A nanobody against a Fido domain-containing protein

The starting design was a 126-residue nanobody (VHH) that lay against the helices of its target, a Fido domain-containing protein, mainly through its third binding loop, CDR3. Every structure and outcome described here was computed, and none was measured.

Target sequence: MTVFYLTAEEVLTIADHACDDMQVAVRDIGLLESAVARPAASMFGEEAYADLFDKAAALMQSLAVNHPFLDGNKRTAWLSTMVFLRINGIELRPDIDAAEHLIISVATGDVEEIKVIAEGLRRLR

Starting design: QVQLVESGGGLVQAGGSLRLSCAVSGRTLGRAALGWFRQAPGKEREFVATIEWSDGSTLYADSVKGRFTISRDTAKNMVFLQMNSLKIEDTALYYCAVGIIIRLSRGIILLIPFYWGQGTQVTVSS

Backbone model:
């Protein structure tokens, strides 16, 4: 199955929506590019994140934790995750409160394991 | 808090028509987009149609283009799905949703829902 990945440009577009069309301010472009690249990362010739939900979790964690924007990093991380899954055929059914709790837990480091984050995303399906 | 209430589902013969309604309450719709998704048993929920609240711009899934029409009544906070030339494969639970439209590069346009209704069943018989 071919996985479709978001680009940094597409994440910038998503960030515009997260900031209610206020000007998006990138704090660190290198951190943005690193977060965007993470889902396709490989190690020793093997994908670091083979499962689609593991890839989504990696994207969400990196955007939320790396803080590539001055503001709106949590909202951008969440929306980017929904968009990533959607372009790969998965529609999440977010309970707004459950989604918020998950992204805050990831951003603060209360939840760090990719498999745990991925399972959290699966439960929003 | 947003509440969405669907109505208009039912049993219809193939080739027939149905009109679904969705009443939206609890929030000003502003920049919102409203739309319809459907889920057949054992399948993933799939996008059907969306309309931007502010300007009435529409987007349809390829499988329903030319057969379904989405419309809105801004005075009543309602969205409608007119379904014509129904096929057996249109049988599904139809959900109204509200969220935002995200436009990506290469012409990809997605409704990303934040709130869902409970659904209304559409059953198309031969």

Residues are numbered sequentially along each chain, not by an antibody scheme. In CDR3, I100, I102 and L104 lay along target E10, I14 and H17, while I112, F114 and Y115 covered target L79, M82, V83 and I96. Binder S105 hydrogen-bonded to target E10, and the backbone of L111 to target R86. In CDR1, R31 formed a salt bridge with target D21, and the framework met target R86, E91, R93 and R125. Each trial applied swaps to the working design, the best binder up to that point, and was compared with it.

Trial 1. R103Y, S105Y, I112L and F114G made the modelled interaction much weaker. The variant could not be placed reliably, so its contacts were unknown. Glycine left no side chain where F114 had covered target L79, a plausible cost, though the other swaps may have contributed. The starting design stayed in place.

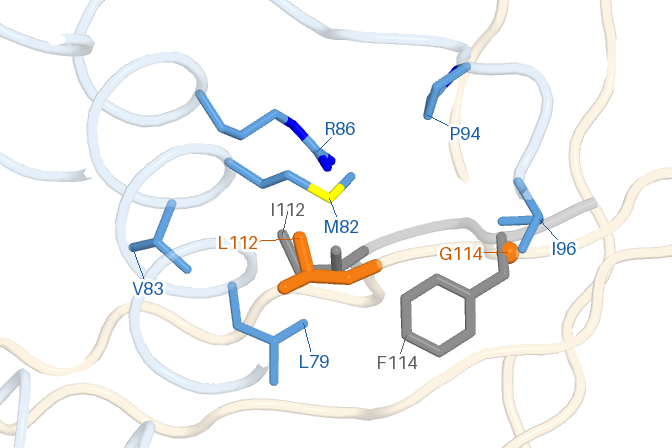
I112L and F114G near target L79, M82, V83 and R86, with old side chains in gray, new ones in orange and target residues in blue. Only one of the repeated predictions is pictured each time, with dashes for its possible hydrogen bonds; the description keeps to bonds found in a majority of the models.

Trial 2. With L111F alone, predicted affinity rose. Both residues bonded to target R86 through the backbone, so the local contact did not explain the gain. Elsewhere, binder R31 gained a salt bridge and a hydrogen bond with target D16, L104 reached target V83, and several framework contacts disappeared, suggesting a shift in how the nanobody sat. This became the working design.

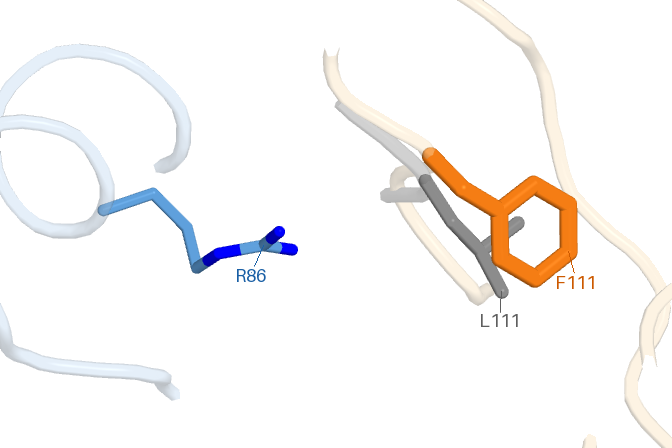
L111F beside target R86.

Trial 3. R106H, F114I and Y115F were computed to be strongly unfavorable and were dropped. No dependable bound arrangement emerged. Binder R106 had formed a salt bridge with target E10 and a hydrogen bond to the backbone of target Y5, which a shorter, mostly neutral histidine would struggle to keep. Altered packing against target L79 and I96 may also have mattered.

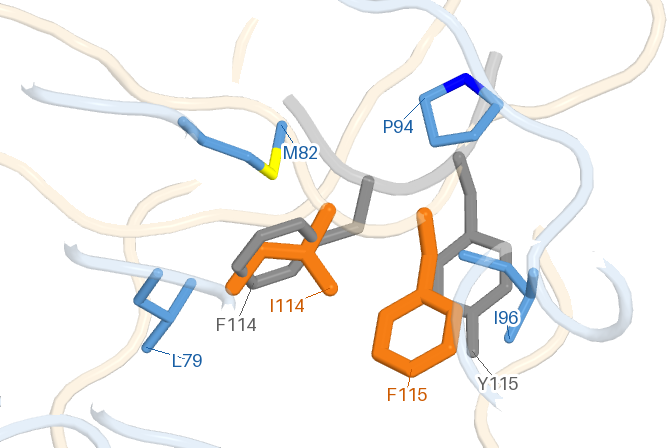
F114I and Y115F with target L79, M82, P94 and I96.

Trial 4. After I112N and Y115V, predicted affinity fell sharply, and neither swap was kept. The model gave no trustworthy placement. Binder I112 had rested against target M82, V83 and R86, and Y115 against target I96, so a polar amide and a short valine probably served this largely hydrophobic surface poorly.

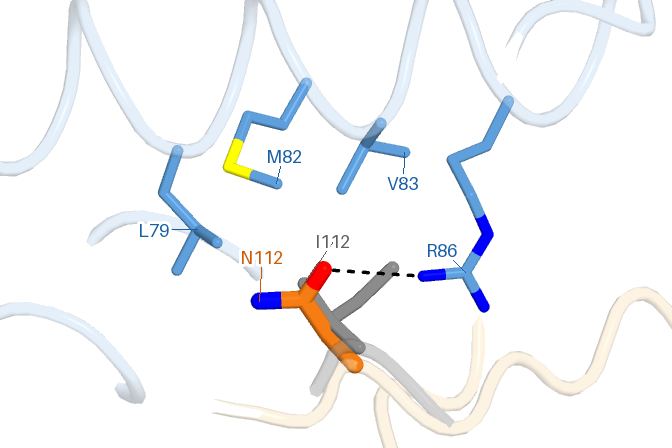
I112N among target L79, M82, V83 and R86.

Trial 5. R31K, L104H, L110T and F114E lowered predicted affinity and were set aside. Several new contacts looked useful: K31 kept the salt bridge to target D16, H104 hydrogen-bonded to target E10, and E114 paired with target R75. However, binder R106 lost its links to target Y5 and E10, and E114 put a charge against hydrophobic target L79. Those costs may have outweighed the added polar contacts.

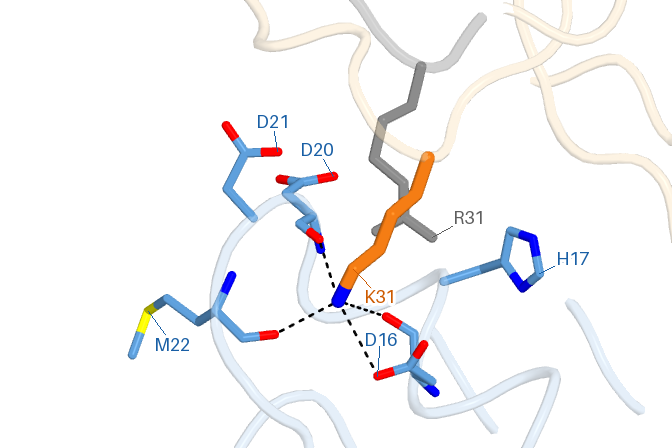
R31K with target D16, H17, D20, D21 and M22.

Trial 6. With L29K, G30S and P113V, the modelled interaction got stronger. Binder positions 29 and 30 had made no lasting contact, but K29 now leaned on target D20 and S30 hydrogen-bonded to it through both backbone and side chain. V113, like the proline, only grazed the target. The new CDR1 contacts offered the likeliest explanation, although no swap was tested alone. All three were carried forward.

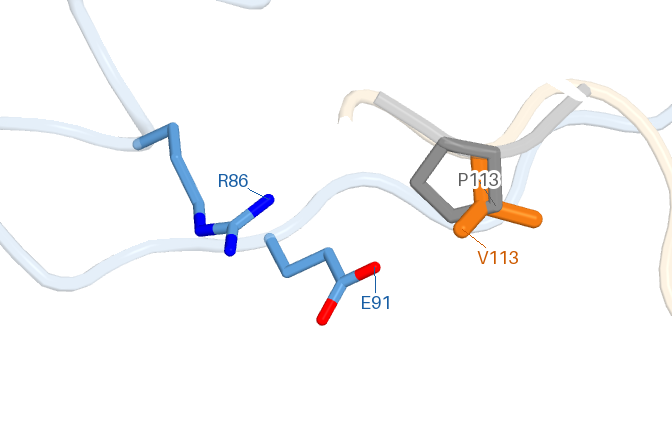
P113V near target R86 and E91.

Trial 7. K29Y, L110G and F114V gave a much lower predicted affinity and were discarded. With no reliable model of the complex, only the old contacts offered clues. The swaps removed the side chain lying on target R86, shrank the one on target L79, and took a positive charge away from acidic target D20.

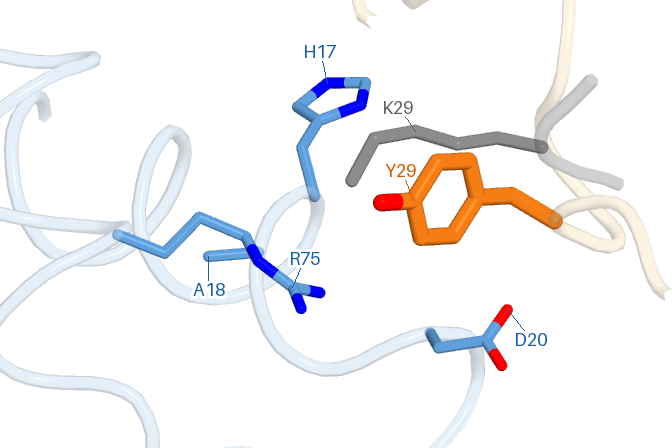
K29Y with target H17, A18, D20 and R75.

Trial 8. R31M, I100L and I112L weakened the modelled interaction, leaving the working design unchanged. Uncharged M31 lost the arginine's bonds to target D16, and binder K29 and S30 let go of target D20. L100 kept the isoleucine's partners, while L112 held target M82 and V83 but not R86. The release of CDR1 from the acidic patch was the most visible change and a plausible cause.

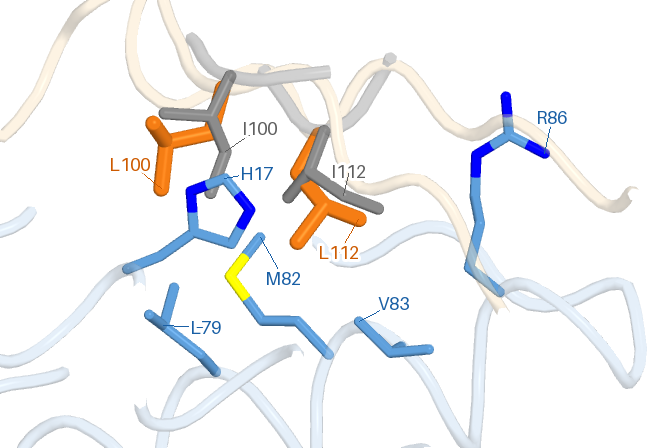
I112L and I100L with target H17, L79, M82, V83 and R86.

Trial 9. I100T alone left predicted affinity about the same. Isoleucine had packed against target H17 and L79, whereas threonine hydrogen-bonded to H17, and binder R31 gained contact with target D20. The polar bond apparently made up for the lost packing. The swap was not adopted in this trial.

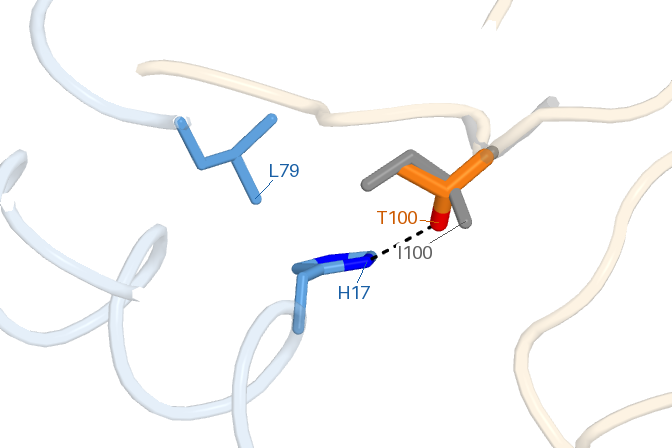
I100T beside target H17 and L79.

Trial 10. With R31N and S105D, predicted affinity fell, and the pair was rejected. N31 bonded to the backbone of target H17 but gave up the salt bridge to target D16. D105 lost the serine's hydrogen bond to target E10 and sat near target E9, a like charge. Both swaps made the binder more negative opposite acidic residues, which probably hurt.

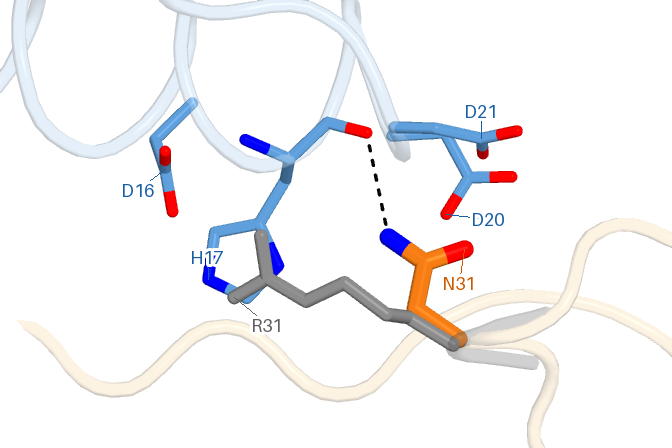
R31N with target D16, H17, D20 and D21.

Trial 11. R31K, I100P, S105Q and L110Y made the modelled interaction far weaker and were not retained. K31 preserved the bonds to target D16, and Y110 added contact with target I87. However, P100 no longer reached target L79, Q105 only brushed target E10, and hydrogen bonds from binder S30 to target D20 and from F111 to target R86 were lost. Proline restricts the backbone and may have distorted CDR3, though its effect was not isolated.

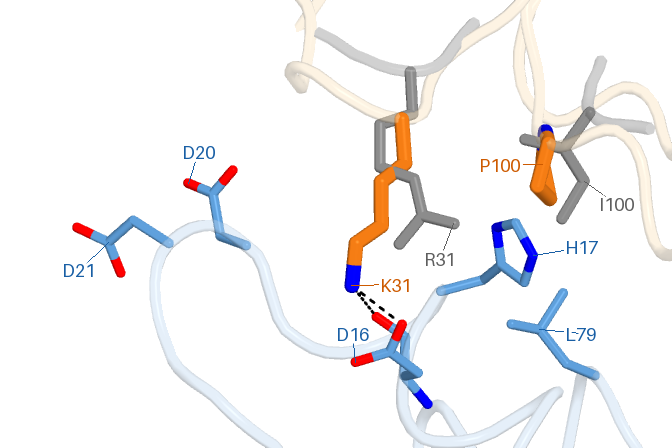
R31K and I100P with target D16, H17, D20, D21 and L79.

Trial 12. R31K, D55S, I100T and I101V were computed to be favorable, and all entered the working design. K31 kept a salt bridge to target D16, lay against D16 and D20, and bonded to D20 through its backbone. T100 again hydrogen-bonded to target H17, and binder I112 extended to target L79. S55 in CDR2 made no steady contact, and V101 hardly met the target. Since I100T had been neutral alone and R31K had appeared in losing combinations, no single swap could be credited.

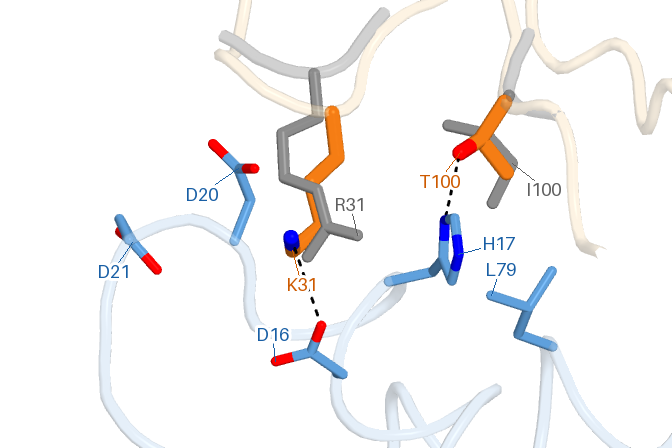
R31K and I100T with target D16, H17, D20, D21 and L79.

Trial 13. For K31R, S105R, I112L and Y115V, predicted affinity was lower, and the working design stood. R31 kept most of the lysine's contacts. R105 bonded to target Y5 and E10, but binder R106 lost those same links. Meanwhile L112 withdrew from target L79, M82 and V83, and V115 fell short of target I96. The variant seemed to have merely relocated a salt bridge while surrendering hydrophobic packing.

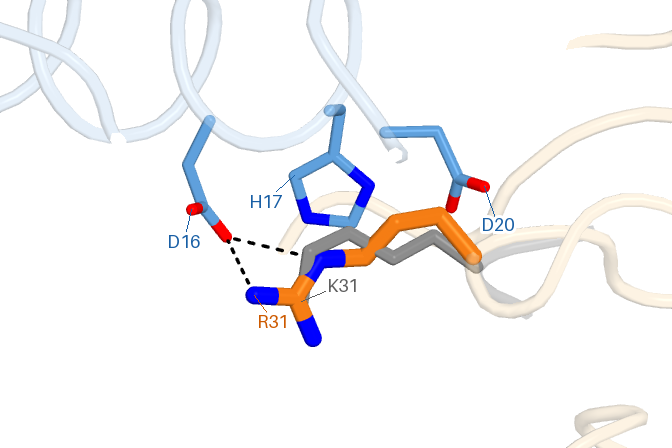
K31R beside target D16, H17 and D20.

Trial 14. T100K and F114V caused a large fall in predicted affinity and were dropped. K100 formed a salt bridge with target D20, but binder S30 lost a hydrogen bond to that residue, and I102 left target I14. V114 lost the phenylalanine's contact with target L79. The missing ring, disturbance from the long lysine, or both could have been responsible.

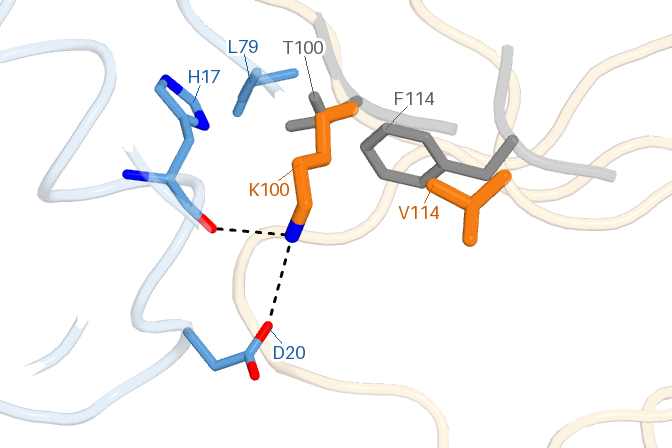
T100K and F114V with target H17, D20 and L79.

Trial 15. T28L and L34V raised predicted affinity and were carried forward. Neither CDR1 position touched the target steadily before or after, so direct contacts did not explain the result. An effect on the shape or support of the loop was possible.

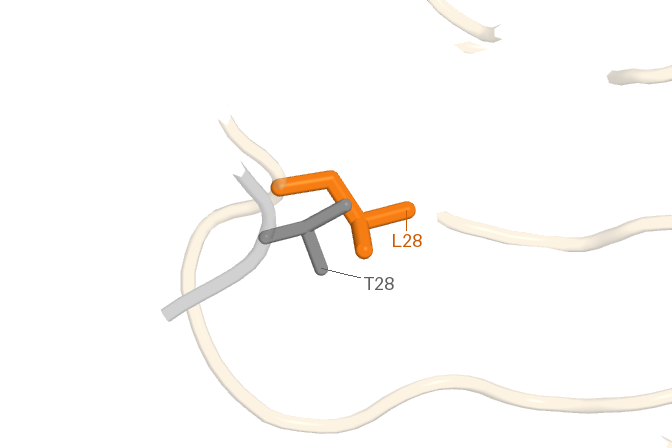
T28L, with no target residue close enough to be drawn.

Trial 16. K31A and I112Q were computed to be highly unfavorable and were discarded. Alanine lost the lysine's contacts with target D16, H17 and D20. Q112 still touched target M82 and hydrogen-bonded to target R86, but both it and binder L104 parted from target V83. The new bond apparently could not offset losses on both the acidic and hydrophobic patches.

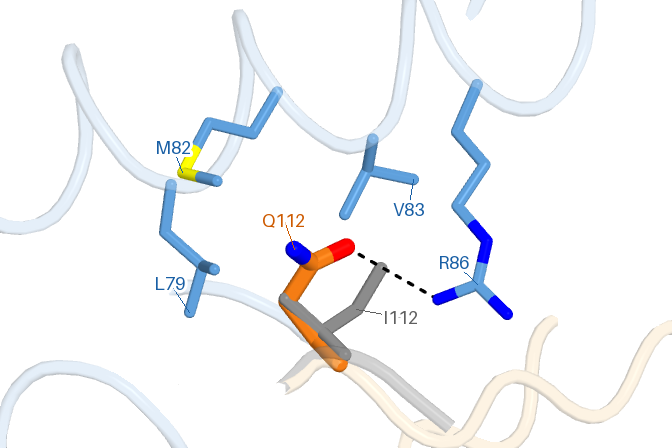
I112Q among target L79, M82, V83 and R86.

Trial 17. With S30N, T100H, R106Y and F111W, the modelled interaction got weaker, and none was kept. H100 and W111 preserved the hydrogen bonds to target H17 and R86. N30, however, offered only a backbone bond to target D20 where serine had engaged both D20 and D21, and Y106 lost the links to target Y5 and E10. These polar losses were a likely cause.

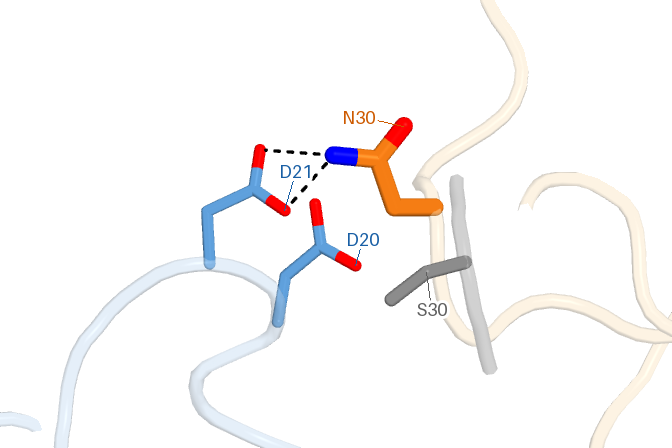
S30N beside target D20 and D21.

The best design overall came from trial 15 and carried T28L, L29K, G30S, R31K, L34V, D55S, I100T, I101V, L111F and P113V. Its predicted affinity was far higher than that of the starting design, and its interface was modelled with confidence.

Final design: QVQLVESGGGLVQAGGSLRLSCAVSGRLKSKAAVGWFRQAPGKEREFVATIEWSSGSTLYADSVKGRFTISRDTAKNMVFLQMNSLKIEDTALYYCAVGTVIRLSRGIILFIVFYWGQGTQVTVSS

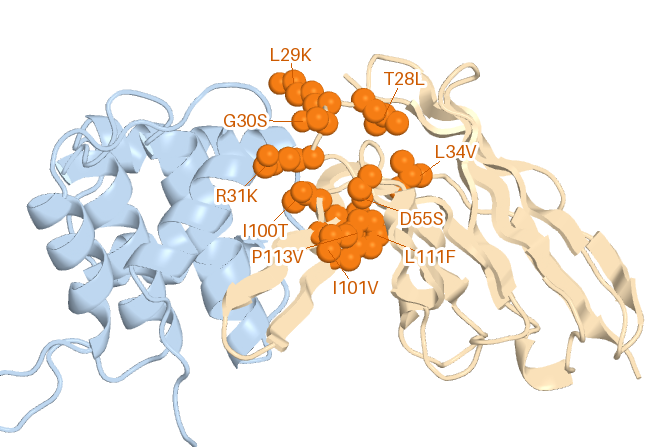
The whole final complex, with the target in pale blue, the binder in pale orange and side chains that differ from the start as orange spheres.

The predictions favored a binder that covered the target's hydrophobic helical surface and met the nearby acidic residues with positive or hydroxyl-bearing side chains. The cover came from aliphatic I102, L104 and I112 over target I14, L79, M82 and V83, with aromatic F114 on target L79 and Y115 on target I96. Binder L110 and the backbone of position 111 held target R86, and phenylalanine at 111 was the only swap computed to help on its own.

On the polar side, the predictions favored K29, S30 and K31 against target D16, D20 and D21, and S105 and R106 against target E10. Binder position 100 accepted either isoleucine or threonine beside target H17.

The changes to avoid, judging from combined swaps, were replacing I112 even with leucine, removing the rings at 114 or 115, giving up the positive charge at 31 or 106, and placing an acid near target E9 and E10. New hydrogen bonds or salt bridges generally failed to raise predicted affinity when these established contacts were lost along the way.